Nanobody design review: a Thorarchaeota NIPSNAP domain protein

The target is a NIPSNAP domain-containing protein from Candidatus Thorarchaeota, and the sequence used may be just one domain of it. The site is a mostly helical, glutamate-rich surface bordered by a strand and a loop. All structures and binding effects here are predicted, and none come from measurements.

Target sequence: MAIYMLYRTKSKDEKSGELNELREEFEGIYKKYKVNIIGFWETADDPSEVYYISKYEDEADYKSTTDQLRSDERYAELTKKLEEVRLDFQAVKLTPLWIPE

Starting nanobody: QVQLQESGGGLVQAGGSLRLSCAASGTVSSISKMGWYRQAPGKEREFVATIKNLGTTDYADSVKGRFTISRDNAKNTVYLQMNSLKPEDTAVYYCAVQLFRSRRPGYWGQGTQVTVSS

Predicted structure:
């Protein structure tokens, strides 16, 4: 059963450029490990707040992918920088009720 | 839209120092990097230095060790500290902004003259 992860990150207004740069760096790592990113969004009229969704084919895919990411030195470095920039963070694991074709 | 306001140019003796400033306003969250280019009379505009939001810097070989770029992200302002100035550094210095997803700078300041006398 497919797993969707929804992430929300909020920074201070003056840190939105750093947040956006980190997002771009993370996109490169997600491409490296072929993470299925459904999209990245910013809250309308608030560039300091970003949402993104990743999709995994099942629980095993989720675990394998996240284990690979956690072993990557650059991912760890970027995660530390993200933690210095963010004020708020949420991660929600979702399973689909209905996904339109 | 990004608007740029440069300052800090002038006349200085060889071996002296100047500090350039550039403040950005407008859609500043779209800025990937800020930096400086320069153009001497009769020459093409050349890269001097850039800085990204997280502090990564890049310099032209001709200025390494003499120039330092820095950024105050709260003010969206970049500074170029120019030490050990040489007559060859005489040029109009342009502040430049590159947006995310762009391959080259998209916004330019009006330029500020730096003149280094012998």
């Amino acid at each position: 059963m497919a797993i969707y992860m929804l992430y929300r990150t909020k920074s201070k207004d003056e840190k939105s450029g750093e947040l956006n740069e980190l997002r771009e760096e993370f996109e490169g790592i997600y491409k490296k490990y072929k993470v299925n990113i459904i999209g990245f969004w910013e809250t309308a009229d608030d560039p300091s707040e970003v949402y993104y969704i990743s999709k995994y084919e099942d629980e095993a895919d989720y675990k394998s992918t996240t284990d690979q990411l956690r072993s990557d030195e650059r991912y760890a470095e970027l995660t530390k920088k993200l933690e210095e920039v963010r004020l708020d963070f949420q991660a929600v694991k979702l399973t689909p009720l209905w996904i339109p074709e | 839209q990004v608007q740029l306001q440069e300052s800090g140019g002038g006349l200085v003796q060889a071996g002296g120092s100047l500090r350039l400033s550039c403040a950005a306003s407008g859609t500043v969250s779209s800025i990937s990097k800020m930096g400086w280019y320069r153009q001497a009379p009769g020459k093409e505009r050349e890269f001097v230095a850039t800085i990204k939001n997280l502090g990564t810097t890049d310099y032209a070989d001709s200025v390494k060790g003499r120039f330092t770029i820095s950024r105050d992200n709260a003010k969206n302002t970049v500074y170029l500290q120019m030490n050990s100035l040489k007559p060859e550094d005489t040029a109009v210095y342009y502040c430049a902004v590159q947006l995310f997803r762009s391959r080259r700078p998209g916004y330019w300041g009006q330029g500020t003259q730096v003149t280094v006398s012998s």

Numbering runs sequentially along each chain, with no antibody scheme. At the start, the binder's CDR2 lies along the target helix: K52 pairs with target E25, while N53 and L54 hydrogen-bond to target E21. In CDR1, S29 meets target N20 and P47, and framework N73 hydrogen-bonds to target E18. In CDR3, F100 rests on target N20, E21 and E24, and R101 pairs with target E27 while sitting near the like-charged R23.

Each round mutates the reference, meaning the best binder so far. Mutations are carried forward only when their design becomes the reference.

1. Change: S29->E/N53->K/F100->A. Predicted effect on the binder's hold on the target: much looser. The model cannot place this variant reliably, so its contacts are unknown. Alanine removes the ring that covered target N20, E21 and E24, lysine replaces an amide hydrogen-bonded to G17 and E21, and glutamate brings negative charge to an acidic surface. Any of these could be responsible, and the starting design remains the reference.

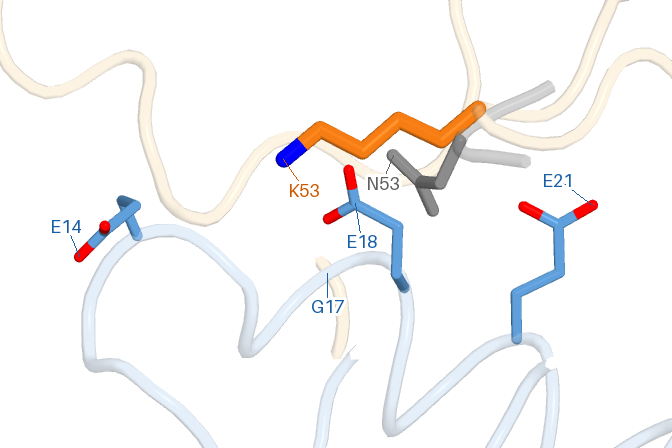
N53->K is shown with target E14, G17, E18 and E21, with the old side chain gray, the new one orange and the target's residues blue. Each close-up shows one of several predicted models, with close polar atoms joined by dashes; the text follows the consensus of the predictions, so the two can differ.

2. Given S29->G/S30->R, the model expects improved binding. In CDR1, S30 had no steady contact, whereas R30 forms a salt bridge with target E42 and lies against P47. G29 gives up the backbone hydrogen bond to target N20 and only brushes the surface, while F100 extends its contact to target G17. Arginine's reach and charge plausibly explain the gain, though glycine may help the loop settle. This design becomes the reference.

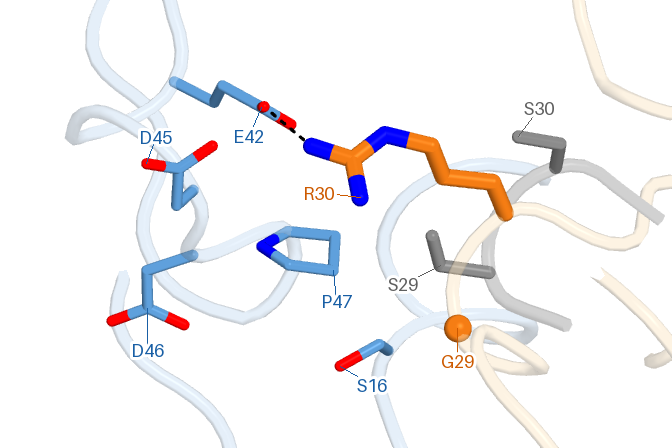
S29->G and S30->R are shown with target S16, E42, D45, D46 and P47.

3. With G29->Y/L54->Y/F100->L, predicted binding weakens sharply, and no dependable docking emerges. Tyrosine adds considerable bulk where G29 skimmed target S16, G17 and P47. It also puts a hydroxyl-bearing ring where L54 touched target E18, E21 and L22, while leucine replaces the flat face of F100. Crowding or lost packing could each contribute, and the reference stands.

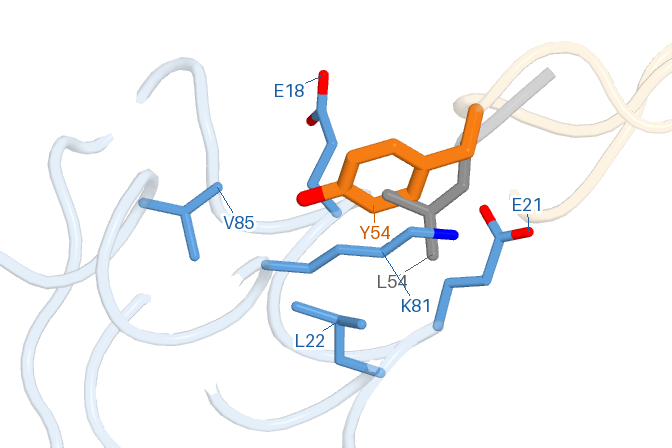
L54->Y is shown with target E18, E21, L22, K81 and V85.

4. G29->Q/R101->W makes predicted binding much weaker. W101 looks well engaged, contacting target E24, E27 and F40 and hydrogen-bonding to E24 and E27, but the arginine's salt bridge to E27 is gone. Q29 now leans on target P47 while R30 loses that contact, which suggests that glutamine displaces its neighbor. The added contacts do not amount to a better design, and both mutations are dropped.

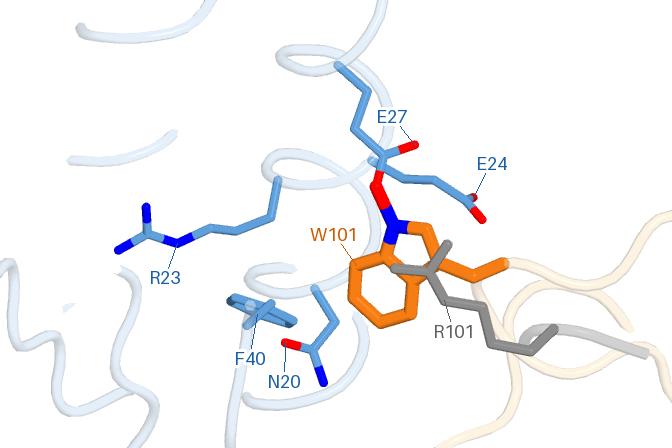
R101->W is shown with target N20, R23, E24, E27 and F40.

5. Change: S32->A/L54->F. Predicted effect on the binder's hold: tighter. F54 keeps leucine's contacts with target E18, E21 and L22 and reaches on to K81 and V85, though its backbone hydrogen bond to E21 is absent. The larger ring probably covers more of the nonpolar surface offered by L22, V85 and the lysine's carbon chain. A32, like serine, only grazes target E21, so F54 is the likelier contributor, although neither is tested alone. Both enter the reference.

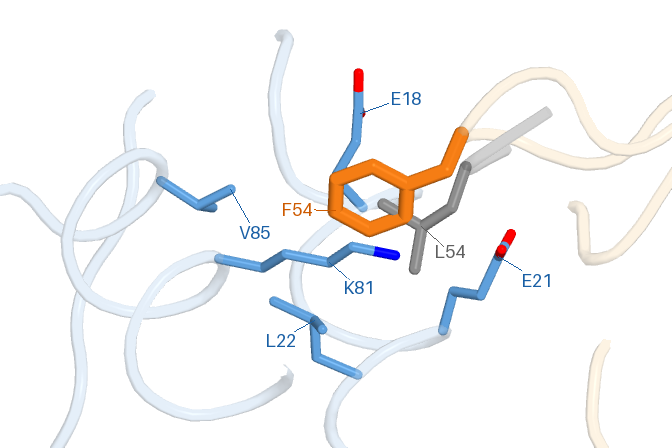
L54->F is shown with target E18, E21, L22, K81 and V85.

6. Given A32->K/N53->H/D58->E, binding is expected to improve. K32 reaches target E24, lying against it and forming a salt bridge that alanine could not. H53 loses asparagine's side-chain hydrogen bonds to target G17 and E21, but still touches G17 and E18 and bonds to E21 through its backbone. Position 58 has no steady contact either way. Nearby, F54 regains its backbone bond to target E21 and leaves V85, and R101 loses its salt bridge to target E27. The new charge pair is an appealing explanation, but the gain belongs to the set, which becomes the reference.

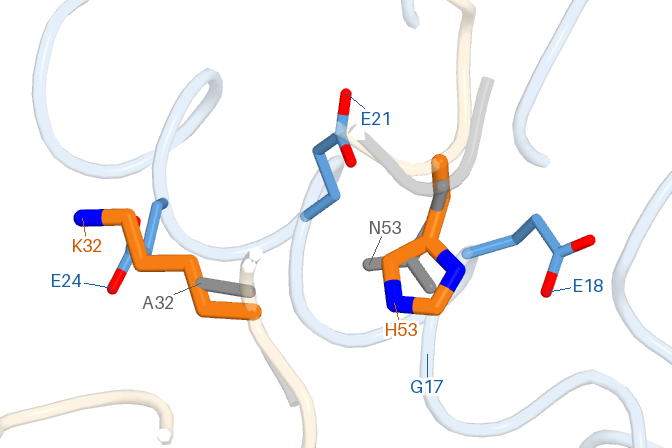
N53->H and A32->K are shown with target G17, E18, E21 and E24.

7. With G29->T/R30->L/F100->V, modelled binding weakens greatly, and the nanobody's placement becomes uncertain. In the reference, G29 makes a backbone hydrogen bond to target S16, which a branched threonine might disturb. Leucine cannot replace the salt bridge from R30 to target E42, and valine is too short to cover the helix as F100 does. The reference is kept.

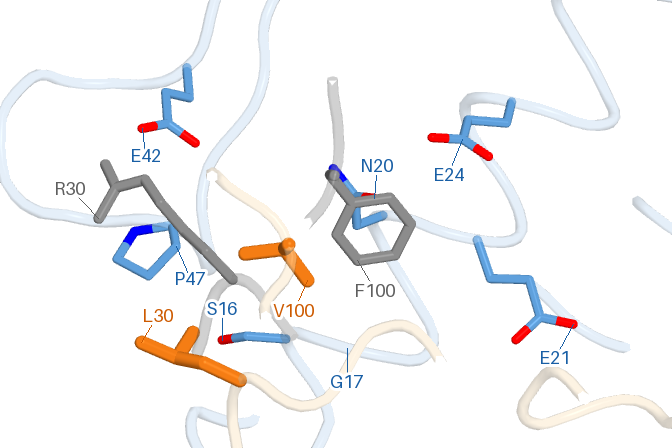
F100->V and R30->L are shown with target S16, G17, N20, E21, E24, E42 and P47.

8. I31->Q/F100->L makes predicted binding far weaker, again without a trustworthy model of the complex. I31 hardly meets target G17, so any cost there may come through the shape of CDR1. F100 spans target G17, N20, E21 and E24, and leucine keeps its nonpolar character but not its broad, flat face. That may matter on a helix where glycine leaves the backbone exposed. Neither mutation is kept.

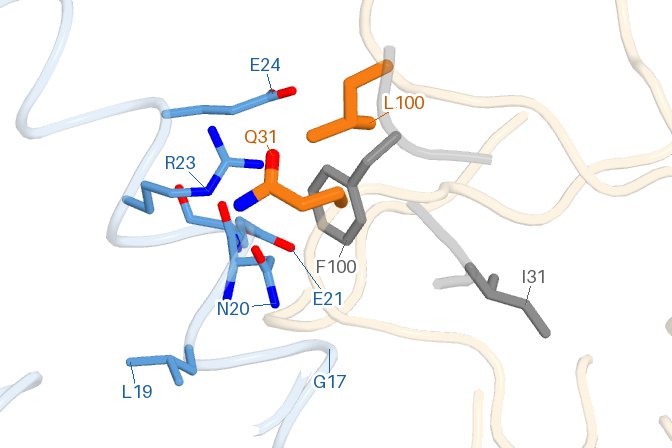
F100->L and I31->Q are shown with target G17, L19, N20, E21, R23 and E24, with the variant laid onto the reference pose.

9. Change: R30->K/F54->L/R101->Y. Predicted effect on the binder's hold: much looser. K30 retains the salt bridge to target E42 but loses P47, L54 no longer reaches target K81, and G29 loses its bond to target S16. Y101 removes the like-charge pairing with target R23 and hydrogen-bonds to R23 and E27. If that helps, the losses elsewhere seem to outweigh it, and the reference is unchanged.

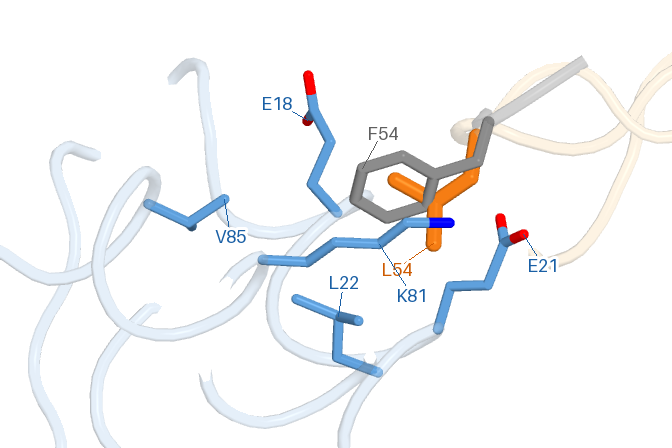
F54->L is shown with target E18, E21, L22, K81 and V85.

10. Given E58->D/F100->R, the model expects greatly diminished binding and finds no convincing placement. Position 58 has no steady contact and merely returns to its starting residue, so suspicion falls mainly on F100->R. Arginine might seem suited to target E21 and E24, but it replaces a rigid ring with a flexible chain and brings positive charge near target R23. The reference stays.

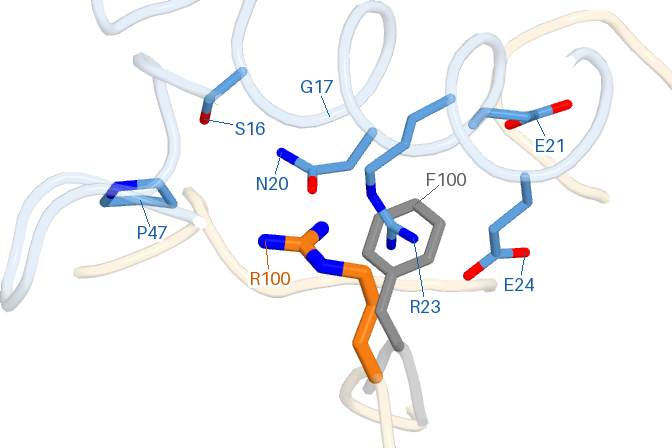
F100->R is shown with target S16, G17, N20, E21, R23, E24 and P47.

11. With K52->R/H53->N, predicted binding weakens markedly. R52 adds a salt bridge to target E21, and N53 restores side-chain hydrogen bonds to target G17 and E21. However, the backbone bonds from G29 to target S16 and from F54 to target E21 disappear. The new polar contacts may come at the expense of how the loops sit, and the variant is set aside.

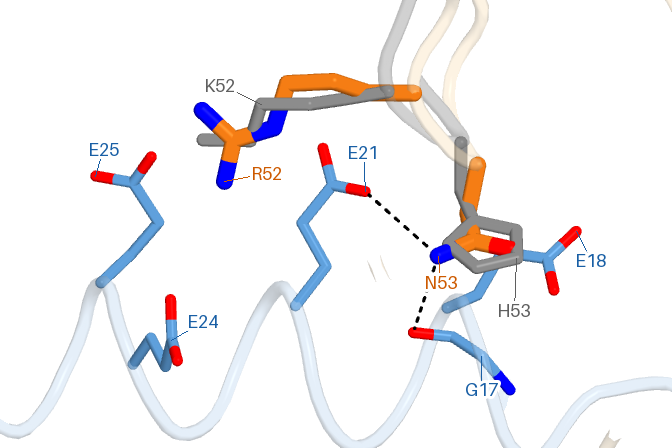
H53->N and K52->R are shown with target G17, E18, E21, E24 and E25.

12. K52->N/H53->N/R101->K makes modelled binding much weaker. Both asparagines hydrogen-bond to target E21, and K101 pairs with target E27 while remaining close to R23. Against that, CDR2 loses a positive charge, K32 stops lying against target E24, and F54 again loses its backbone bond to target E21. As in round 11, extra side-chain bonding to E21 accompanies a poorer result. The reference holds.

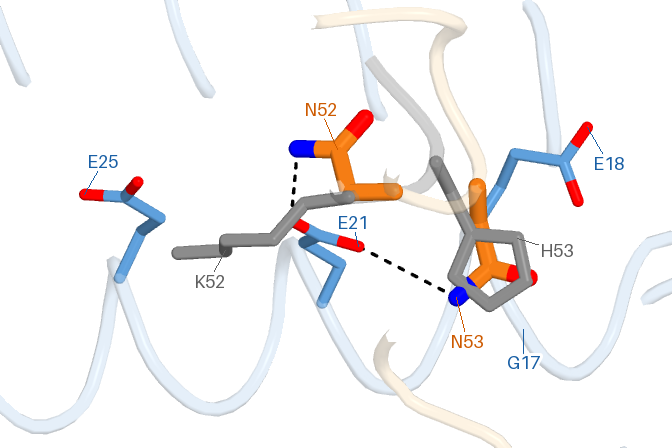
H53->N and K52->N are shown with target G17, E18, E21 and E25.

13. Change: I31->V/H53->S. Predicted effect on the binder's hold: far looser. V31 grazes target G17 just as isoleucine did, and S53 keeps histidine's contacts with target G17, E18 and E21. Both side chains are smaller, but the contacts do not explain the drop. Neither mutation is carried forward.

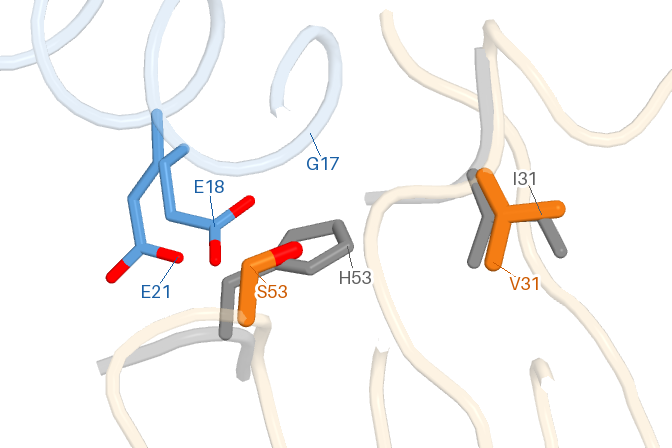
H53->S and I31->V are shown with target G17, E18 and E21.

14. Given H53->Y/F100->L, binding is expected to diminish steeply, and the model settles on no reliable arrangement. Tyrosine may be too large for the place H53 occupies against target G17 and E18. However, F100->L also appears in rounds 3 and 8 with the same result, so tyrosine cannot be judged separately. The reference is retained.

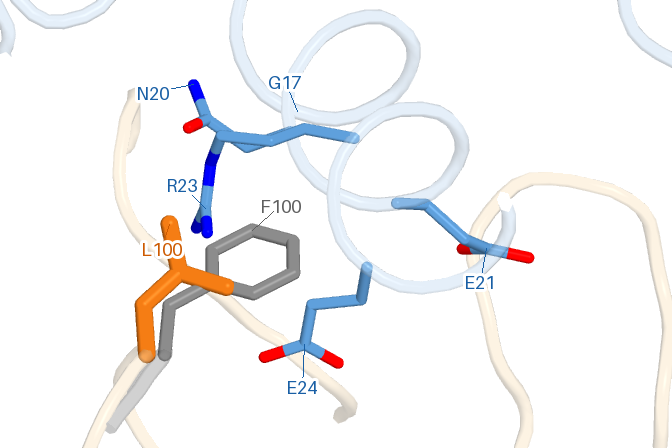
F100->L is shown with target G17, N20, E21, R23 and E24, with the variant laid onto the reference pose.

15. With F54->Q/R101->Y, predicted binding weakens severely, leaving the docking unresolved. Glutamine puts a flexible, polar side chain where the ring covered target L22 and K81, and tyrosine removes a positive charge from CDR3. Y101 is compatible with a docked complex in round 9, which points tentatively to position 54. Both mutations are discarded.

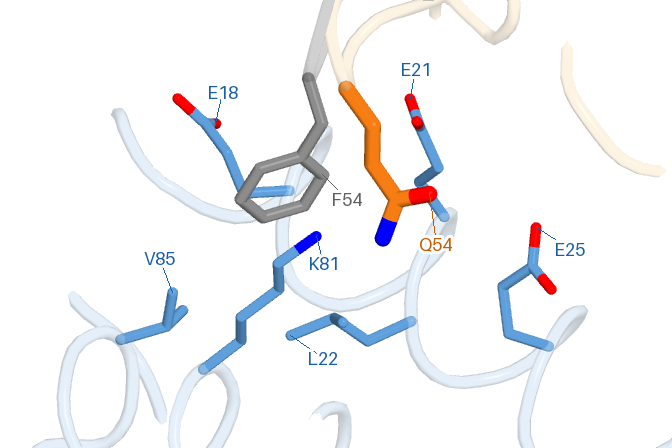
F54->Q is shown with target E18, E21, L22, E25, K81 and V85, with the variant laid onto the reference pose.

16. I31->A/F100->H makes predicted binding much weaker, and the nanobody shifts on the target. Of phenylalanine's partners, H100 keeps only target N20, and it now hydrogen-bonds to target E42. R30 leaves E42 for target D13, G29 trades target S16 for G17, and K32 no longer rests against target E24. A31 still just brushes target G17. A smaller, polar ring seems unable to anchor the earlier arrangement, though alanine may contribute. The reference is unchanged.

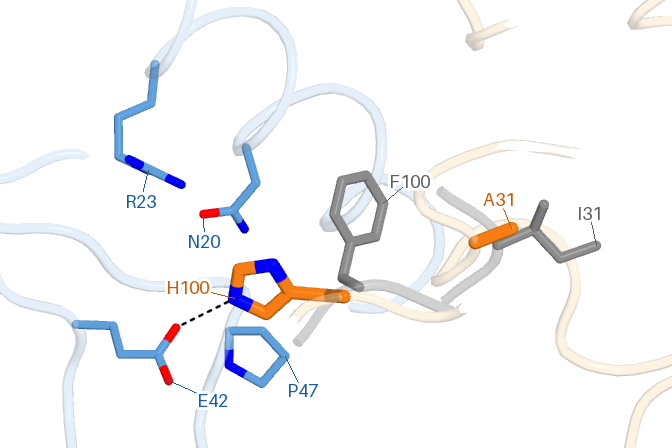
F100->H and I31->A are shown with target N20, R23, E42 and P47, with the reference binder laid onto the variant's pose.

The best design overall is that of round 6, which carries S29->G/S30->R/S32->K/N53->H/L54->F/D58->E relative to the start. Its predicted binding is far better than the starting nanobody's, and the modelled interface is moderately confident.

Final nanobody: QVQLQESGGGLVQAGGSLRLSCAASGTVGRIKKMGWYRQAPGKEREFVATIKHFGTTEYADSVKGRFTISRDNAKNTVYLQMNSLKPEDTAVYYCAVQLFRSRRPGYWGQGTQVTVSS

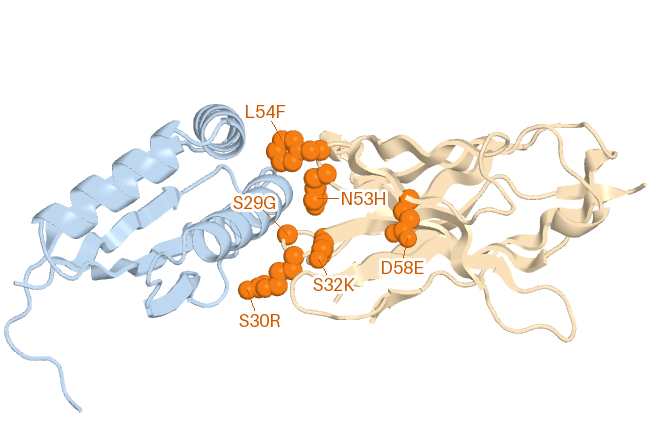
The whole final complex is shown with the target pale blue, the binder pale orange and the side chains that differ from the start as orange spheres.

For this target, the predictions favor aromatic cover on the helix, flanked by long, positively charged side chains. The binder's F100 spans target G17, N20, E21 and E24, and F54 covers E18, E21, L22 and K81. R30 pairs with target E42 while resting on P47, and K32 pairs with target E24. Around these, the favored design has glycine at 29, lysine at 52, histidine at 53 and N73 bonded to target E18, with backbone hydrogen bonds to target S16 and E21.

The predictions argue against replacing F100, since every variant that does so fares far worse, as does every variant that enlarges G29 or alters I31 or R101. They also discourage smaller or polar residues at 54, and adding side-chain bonds to target E21 at the cost of backbone ones. Because mutations always come in groups, these preferences are inferences, with the most consistent support behind phenylalanine at 100.